This post follows a small designed protein, a 63-residue minibinder, as it is changed step by step against an EVE domain-containing protein from Streptosporangiales. The target sequence shown may be one domain of a longer protein.

Target sequence: MWIVKEPSSYLLILGDRQAIAWVLREQRMAFPPTSRSEIAQVRPGDELLIYTTRGAYRNPTRDRGRVIGRAVVTSDVRPLDEPVRIAGREYPTGCNLRVDQLVPWGSGVELQPLVARLDAFPNPAAWSIMLRRALLRLSAKDAALLWERLASLSGGLSVNLPGYLAQDRPPATHASRGTC

Starting binder: SILDEIRRYLRYLMEAYPEPDEESDRRLMEEMERAAREFAARGAGDEFKRQFGLNFESIDFPR

Here is the predicted structure of the unmutated complex.
Amino acid sequence: MWIVKEPSSYLLILGDRQAIAWVLREQRMAFPPTSRSEIAQVRPGDELLIYTTRGAYRNPTRDRGRVIGRAVVTSDVRPLDEPVRIAGREYPTGCNLRVDQLVPWGSGVELQPLVARLDAFPNPAAWSIMLRRALLRLSAKDAALLWERLASLSGGLSVNLPGYLAQDRPPATHASRGTC
Amino acid sequence: SILDEIRRYLRYLMEAYPEPDEESDRRLMEEMERAAREFAARGAGDEFKRQFGLNFESIDFPR
């Protein structure tokens, strides 16, 4: 016997510009080998609010963590025939998604001012610890609050995607990084 | 400055808890609560909390 359940909502947390470009271009997400329970619970039809961290573009003194888009999960999470490699990390599981909303590059909904109002952050003073994961479950109230703010900024994927792909370049490599 | 001390402490925490898992996150939360009280005694509790909140969302930690 099957009971139709409401879709769950998650914050999809992306900490690197290469991962962001890959997700938006390929319409997929992938996960590290150590799983938290959220990854195991994801099902087709679930909602993703796409979040980019403050350091994702290697400018953390000027940048802020932002919700930049929305997607729907379109397949089950499964082991991949070949693990995805992004920014020197391997991601052996993943699934497909469809991005249906994306804000212009450089815009988005900053998360920090809202954390005291979000169920997902029970300790607002230490809110960013909750972002040390690939997916963070959002209550229906949380998802609605974030979407309310995101919707006014959002546009079509095709219009806004090029701005994000343009950021997919490695940072300048300093010779001294290897000489510590 | 007190901000430099906060940043130095946050770098210590990032180095002490580099891998995200539930035990490390719990320990990090306990360290945050302890440090927040210590900085609050010096009038910097709100600034410490703001800086802490900003610094653990990113894999590109300040150096």

The starting binder has three helices. In the modelled complex, helix 2 lays Leu28, Met29 and Met32 against a target stretch running from Asn123 to Arg132, while Asp25 on the same helix forms salt bridges with the target's Arg36 and Arg132. Helix 3 covers the neighbouring ground: Phe52 packs on Ala126 and Ile129, Leu54 meets Arg54 and Gln112, and Glu57 hydrogen-bonds to Tyr51. The backbones of Tyr17 and Glu19 also hydrogen-bond to Arg132.

Everything here, structures and outcomes alike, is computed from predicted complexes and judged at the interface; nothing has been measured, and whether any of these designs really binds is unknown. Each step changes the running best. A mutation set that improves the prediction is carried forward, and any other is dropped.

## Step 1: Tyr17 to Arg and Leu54 to Ala

The short version for Tyr17 to Arg with Leu54 to Ala: likely worse binding, so the starting design remains the running best. Tyr17, on helix 1, offers a backbone hydrogen bond to the target's Arg132. Leu54, on helix 3, packs on the target's Arg54 and Gln112 and makes a backbone hydrogen bond to Arg54. The model does not place the variant reliably, so its new contacts can't be read. Alanine's smaller side chain probably covers less of the target, and a new arginine near Arg132 may add repulsion, but the two effects can't be separated.

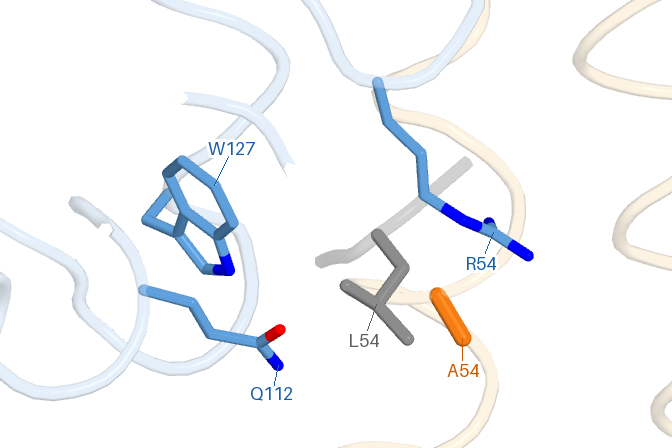
Close-up of Leu54 to Ala, with the old side chain in gray, the new one in orange and the target's Arg54, Gln112 and Trp127 in blue. These views use one predicted model apiece and draw its polar contacts as dashes; the text follows the consensus of the predictions, so the two can differ.

## Step 2: Asp25 to His

Bearing the Asp25 to His substitution, the binder is predicted to bind the target far less strongly, and the mutation is dropped. Asp25 sits on helix 2, where it forms salt bridges with the target's Arg36 and Arg132 and packs on Ile129. No dependable arrangement emerges for the histidine. The likely problem is charge: histidine is mostly neutral at ordinary pH and can't replace aspartate's negative charge between two arginines.

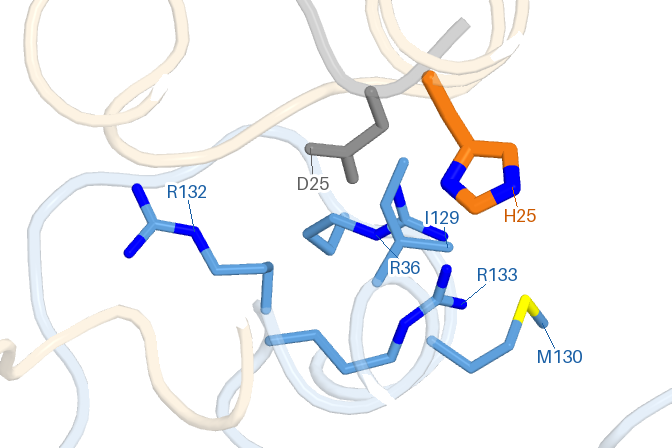
Close-up of Asp25 to His, with the target's Arg36, Ile129, Met130, Arg132 and Arg133.

## Step 3: Leu28 to Arg

Leu28 to Arg is probably a worse binder than the running best, which stays unchanged. Leu28 is one helical turn on from Asp25 and packs on the target's Ile129 and Arg132. The arginine's own contacts are too uncertain to describe. A plausible reading is that a positive charge is a poor exchange for a greasy side chain here, beside a hydrophobic isoleucine and an arginine of like charge.

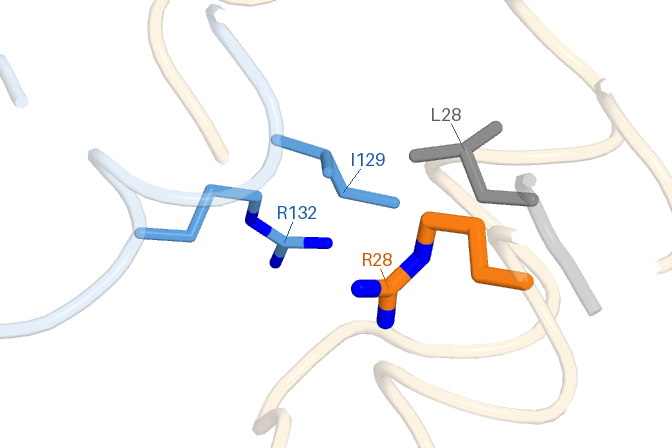
Close-up of Leu28 to Arg, with the target's Ile129 and Arg132.

## Step 4: Asp25 to Glu

For the Asp25 to Glu variant, predicted affinity versus the running best is much lower, so aspartate stays. This mutation returns to the helix 2 position that bridges Arg36 and Arg132, and this time it keeps the negative charge. Glutamate is one carbon longer, and the model gives no trustworthy placement for it. Charge alone therefore seems not to be enough; the shorter acid probably suits the space better.

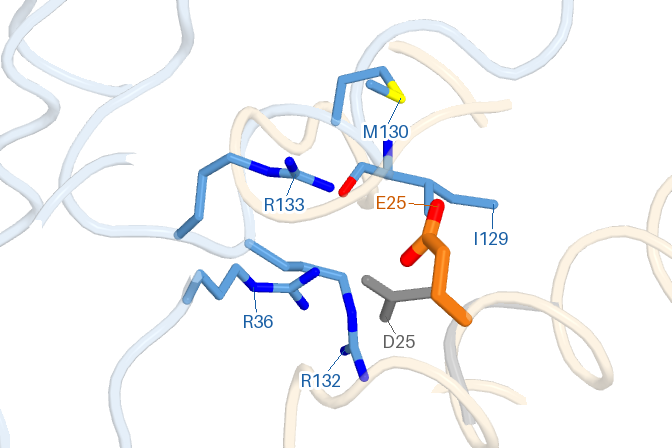
Close-up of Asp25 to Glu, laid onto the earlier design's pose, with the target's Arg36, Ile129, Met130, Arg132 and Arg133.

## Step 5: Leu28 to Val and Phe52 to Tyr

After Leu28 to Val and Phe52 to Tyr together, the binder is expected to show a loss in affinity relative to the running best, and neither is kept. Leu28 packs on the target's Ile129 and Arg132. Phe52, on helix 3, packs on Ala126 and Ile129 while its backbone hydrogen-bonds to Ser128. The variant's contacts are unresolved. Valine is smaller than leucine, and tyrosine brings a polar hydroxyl to a mostly greasy contact; either could contribute, and this step can't say which does.

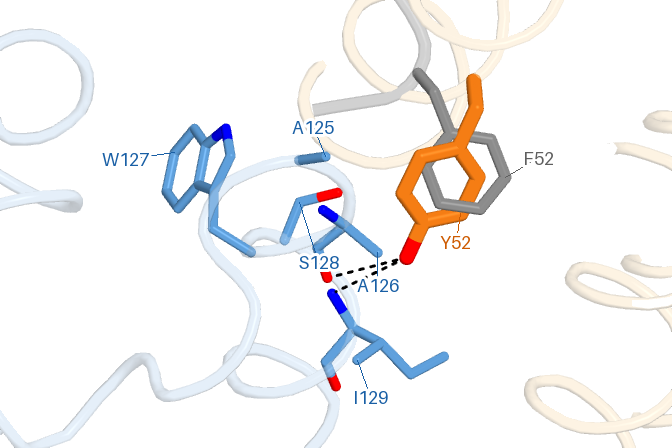
Close-up of Phe52 to Tyr, with the target's Ala125, Ala126, Trp127, Ser128 and Ile129.

## Step 6: Met32 to Ile

The short version for Met32 to Ile: likely much worse binding, and methionine is retained. Met32 lies toward the far end of helix 2, packing on the target's Ala125 and Ala126. The isoleucine has no reliably modelled contacts. Both residues are hydrophobic, so greasiness is not the obvious difference. Isoleucine is shorter and branched, and probably reaches less well across the two small alanines.

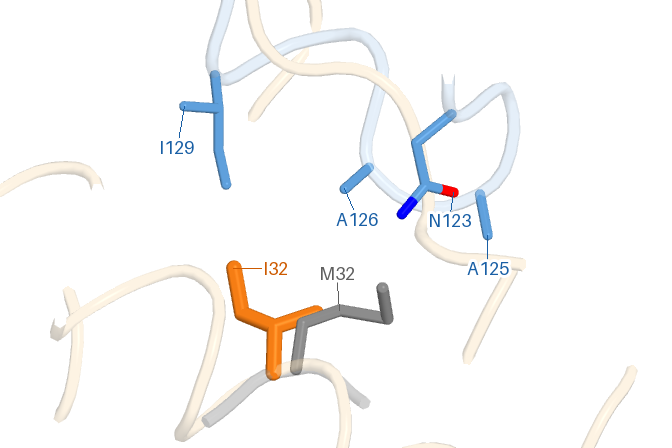
Close-up of Met32 to Ile, laid onto the earlier design's pose, with the target's Asn123, Ala125, Ala126 and Ile129.

## Step 7: Met32 to Phe and Glu57 to Asp

Bearing the Met32 to Phe and Glu57 to Asp substitutions, the binder is predicted to bind the target far more strongly, and the pair becomes the new running best. Phe32 packs on Ala125 and Ala126, just as the methionine did. On helix 3, Asp57 keeps the hydrogen bond to the target's Tyr51, and its side chain now also hydrogen-bonds to the backbone of Arg54. Backbone-to-backbone hydrogen bonds with Arg54 and Gly55 appear too, while packing on Ser128 goes. Elsewhere, the binder's Ser24 gains a hydrogen bond to Arg132. The added polar contacts around residue 57 may help, but the pair was tested together, so neither mutation can claim the gain.

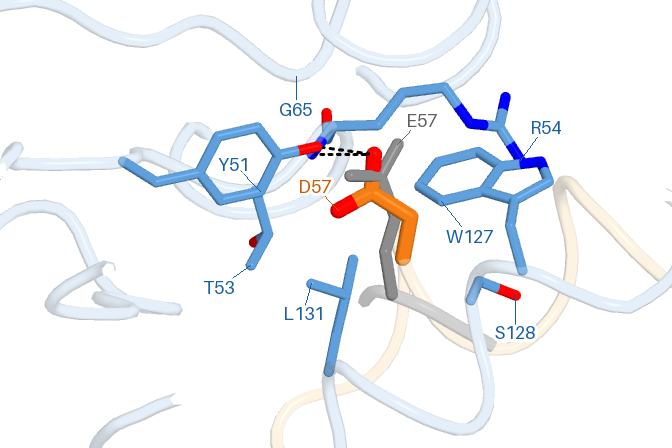
Close-up of Glu57 to Asp, with the target's Tyr51, Thr53, Arg54, Gly65, Trp127, Ser128 and Leu131.

## Step 8: Phe61 to Leu

Phe61 to Leu is probably a much worse binder, so it is not carried forward. Phe61 sits in the loop after helix 3, close to the end of the chain, and has no steady contact with the target. The leucine's position is not confidently modelled either. With nothing to compare on either side, the contacts don't explain the size of this predicted drop.

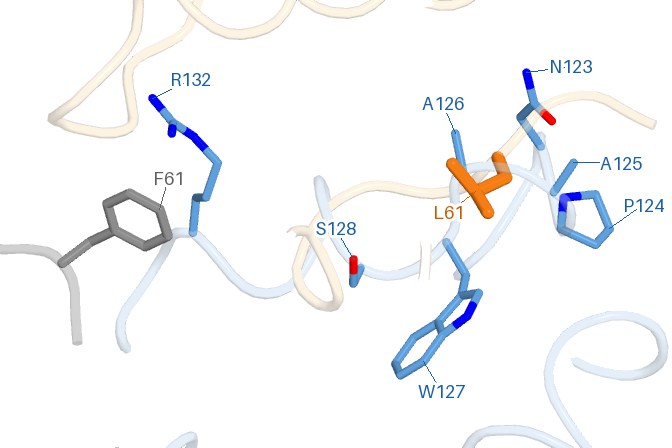
Close-up of Phe61 to Leu, laid onto the earlier design's pose, with the target's Asn123, Pro124, Ala125, Ala126, Trp127, Ser128 and Arg132.

## Step 9: Phe61 to Tyr

For the Phe61 to Tyr variant, predicted affinity versus the running best is higher, and tyrosine is carried forward. The phenylalanine made no steady contact, but Tyr61 packs on the target's Arg132 and hydrogen-bonds to it, while its backbone hydrogen-bonds to Arg89. Nearby, Pro62 now packs on Arg89 and Arg63 on Ile13, and Asp25 adds packing on Arg132. Tyrosine keeps the aromatic ring and adds a hydroxyl, a combination that plausibly suits an arginine-rich surface.

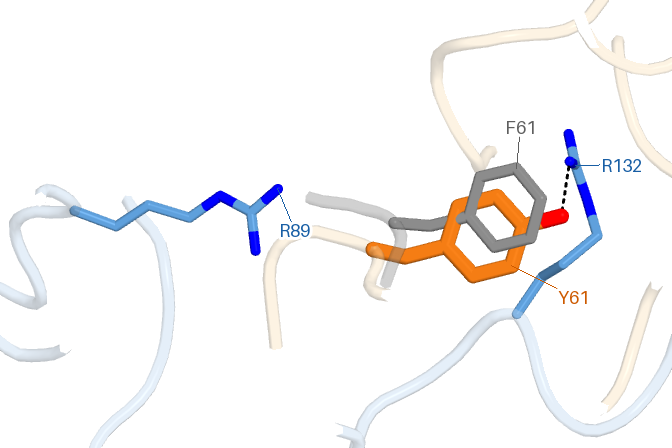
Close-up of Phe61 to Tyr, with the target's Arg89 and Arg132.

## Step 10: Asp21 to Leu and Asp57 to Asn

After Asp21 to Leu and Asp57 to Asn together, the binder is expected to show a large loss in affinity relative to the running best, and both are dropped. Asp21, in the loop before helix 2, has only a marginal contact with the target's Arg36. Asp57 is much busier, hydrogen-bonding to Tyr51 and to the backbone of Arg54. No reliable contacts are available for the variant. Both mutations remove a negative charge near a target arginine, which may be the common thread, though their shares can't be divided.

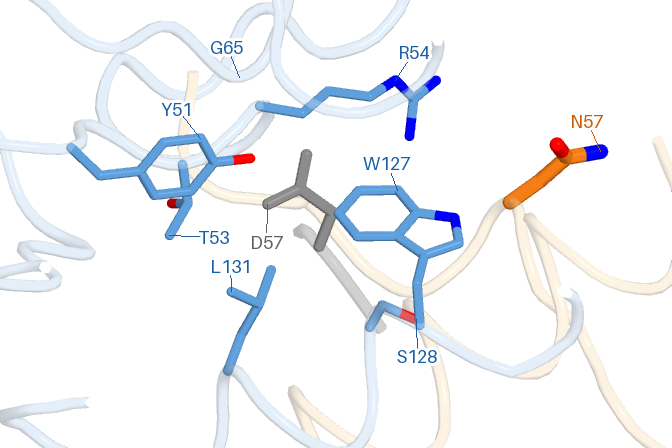
Close-up of Asp57 to Asn, laid onto the earlier design's pose, with the target's Tyr51, Thr53, Arg54, Gly65, Trp127, Ser128 and Leu131.

## Step 11: Leu54 to Glu

The short version for Leu54 to Glu: likely much worse binding, leaving leucine in place. This position on helix 3 faces the target's Arg54, and glutamate keeps both the packing on it and the backbone hydrogen bond to it. The one listed loss is farther away, where Ser24 no longer hydrogen-bonds to Arg132. An acid beside an arginine might have been expected to help, so the contacts leave most of this result unexplained.

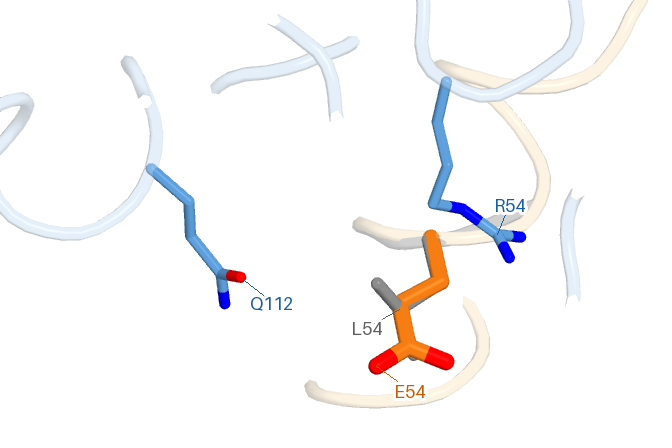
Close-up of Leu54 to Glu, with the target's Arg54 and Gln112.

## Step 12: Phe32 to Leu

Bearing the Phe32 to Leu substitution, the binder is predicted to bind the target far less strongly, so the phenylalanine stays. Phe32 packs on the target's Ala125 and Ala126 from helix 2; the leucine's contacts can't be read with confidence. Leucine is still hydrophobic but smaller and without a ring, so it probably covers the alanines less fully.

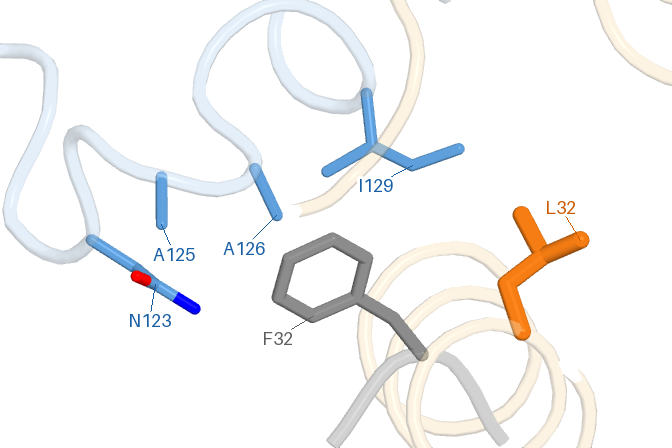
Close-up of Phe32 to Leu, with the target's Asn123, Ala125, Ala126 and Ile129.

## Step 13: Asp25 to Tyr

Asp25 to Tyr is probably a much worse binder, and aspartate is retained. In the running best, Asp25 forms salt bridges with three target arginines, Arg36, Arg132 and Arg133. Tyr25 makes none, packing instead on Ile129 and Met130. The contacts of Glu19, Ser24 and Leu28 with Arg132 disappear as well. The likely reason is the missing negative charge, which the tyrosine's extra packing does not appear to repay.

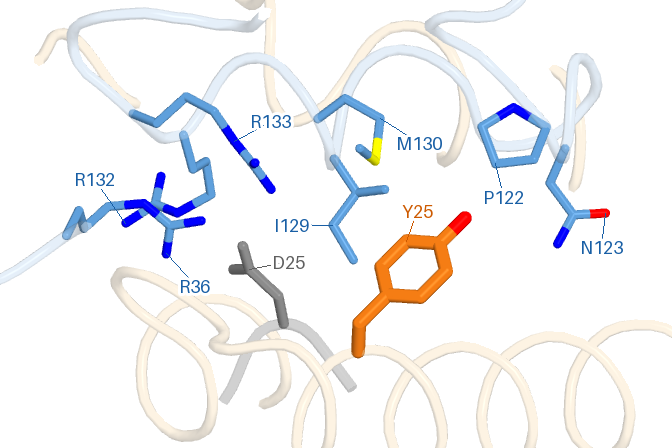
Close-up of Asp25 to Tyr, with the target's Arg36, Pro122, Asn123, Ile129, Met130, Arg132 and Arg133.

## Step 14: Lys49 to Tyr and Tyr61 to Asn

For the variant with Lys49 to Tyr and Tyr61 to Asn, predicted affinity versus the running best is much lower, and neither mutation is kept. On helix 3, residue 49 packs on the target's Ala125 before and after. In the loop, Tyr61 gives up its contacts with Arg89 and Arg132, and Asn61 hydrogen-bonds to the backbone of Leu131 instead. Asp60's salt bridge with Arg89 and Arg63's packing on Ile13 also go, as does Leu54's packing on Arg54. Losing the aromatic ring at 61 is a plausible cause, but the paired change at 49 keeps that uncertain.

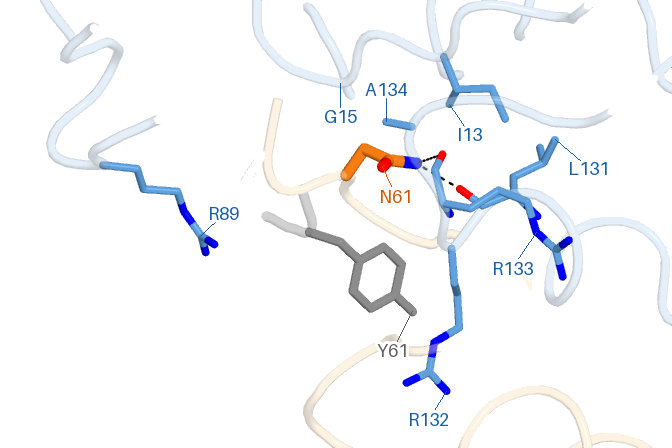
Close-up of Tyr61 to Asn, with the target's Ile13, Gly15, Arg89, Leu131, Arg132, Arg133 and Ala134.

## Step 15: Arg63 to Ile

After Arg63 to Ile, the binder is expected to show a large loss in affinity relative to the running best, so arginine remains. Arg63 is the last residue of the chain. It packs on the target's Ile13, Arg133 and Ala134, and its side chain hydrogen-bonds to the backbone of Leu131 and Arg133. The isoleucine is not placed confidently, but it has no polar group in its side chain to make such bonds, which probably matters here.

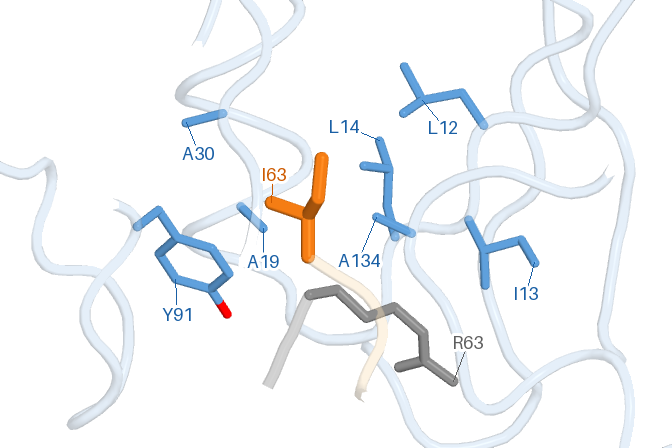
Close-up of Arg63 to Ile, with the target's Leu12, Ile13, Leu14, Ala19, Ala30, Tyr91 and Ala134.

## Step 16: Pro18 to Arg

The short version for Pro18 to Arg: likely better binding, and the arginine joins the running best. Residue 18 sits in the loop between helices 1 and 2 and has no steady contact with the target, as proline or as arginine. Some contacts elsewhere even vanish: Glu19's backbone hydrogen bond to Arg132, Phe52's packing on Ala126 and Phe56's on Ser128. The contacts offer no explanation for the predicted gain.

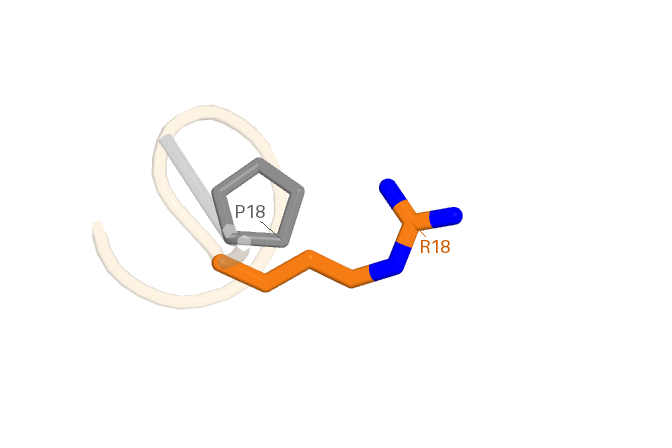
Close-up of Pro18 to Arg, where no target residue is close enough to be drawn.

## Step 17: Gly53 to Met and Asp57 to Glu

Bearing the Gly53 to Met and Asp57 to Glu substitutions, the binder is predicted to bind the target far less strongly, and both are dropped. Gly53, on helix 3, makes a backbone hydrogen bond to the target's Ser128; Met53 loses it and packs on Gln112 and Trp127. Glu57 keeps its hydrogen bonds to Tyr51 and the backbone of Arg54, but not the backbone-to-backbone ones with Arg54 and Gly55. Ser24 and Asp60 lose polar contacts too. Methionine's packing may not make up for the lost hydrogen bonds, though the pair can't be untangled.

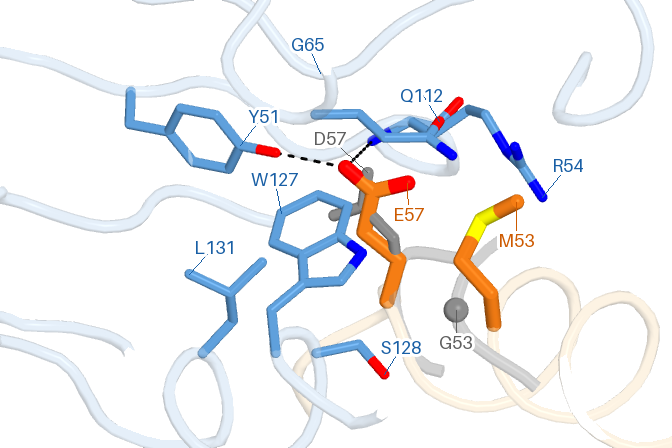
Close-up of Gly53 to Met and Asp57 to Glu, with the target's Tyr51, Arg54, Gly65, Gln112, Trp127, Ser128 and Leu131.

## Step 18: Gly53 to Asn

Gly53 to Asn is probably a better binder, and it becomes the new running best. Where glycine had only its backbone hydrogen bond to Ser128, the asparagine side chain hydrogen-bonds to the backbone of the target's Ala125, Trp127 and Ser128. Asn53 also packs on Trp127 and Ser128, while Lys49 stops packing on Ala125. A small polar side chain probably suits this stretch because it can pair with exposed backbone groups.

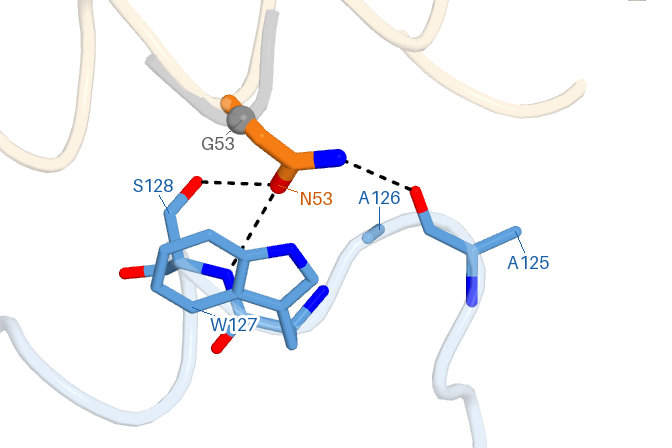
Close-up of Gly53 to Asn, with the target's Ala125, Ala126, Trp127 and Ser128.

## The design that comes out on top

The last running best is the overall best, predicted to bind far more strongly than the starting design. It carries Pro18 to Arg, Met32 to Phe, Gly53 to Asn, Glu57 to Asp and Phe61 to Tyr.

Final binder: SILDEIRRYLRYLMEAYREPDEESDRRLMEEFERAAREFAARGAGDEFKRQFNLNFDSIDYPR

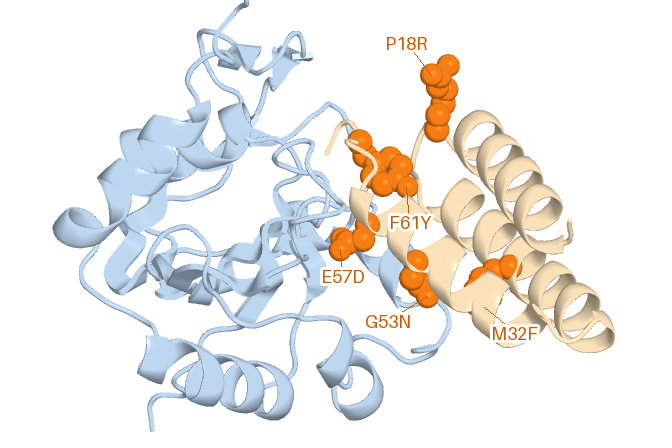
The whole final complex, with the target in pale blue, the binder in pale orange and the side chains that differ from the start as orange spheres.

## What this target wants from a binder

The predictions favor a binder that answers the target's arginines with well-placed acids. Position 25 is the clearest case: aspartate bridges Arg36, Arg132 and Arg133, and histidine, tyrosine and even glutamate all look much worse. Aspartate also looks best at 57, near Tyr51 and Arg54, but every change there came with a partner, so that lesson is softer.

Along Ala125 to Arg132, the predictions favor hydrophobic cover. Leucine is preferred at 28, where arginine looks worse. At 32, phenylalanine beats leucine and methionine beats isoleucine, which suggests that reach counts as well as greasiness. Leucine is the safer choice at 54, since glutamate is predicted to do much worse for reasons the contacts don't show.

Polar groups earn their place where they can meet the target's backbone. Asparagine at 53 does so, as does arginine at 63, where isoleucine looks far worse. At 61, tyrosine is favored over phenylalanine, and phenylalanine over leucine, so an aromatic ring with a hydroxyl is the best bet near Arg89 and Arg132. Arginine at 18 is favored too, but without a visible reason, so it is a result to note rather than a rule to copy.

The main things to avoid are losing the acid at 25, putting positive charge at 28, and trimming the large hydrophobic side chain at 32.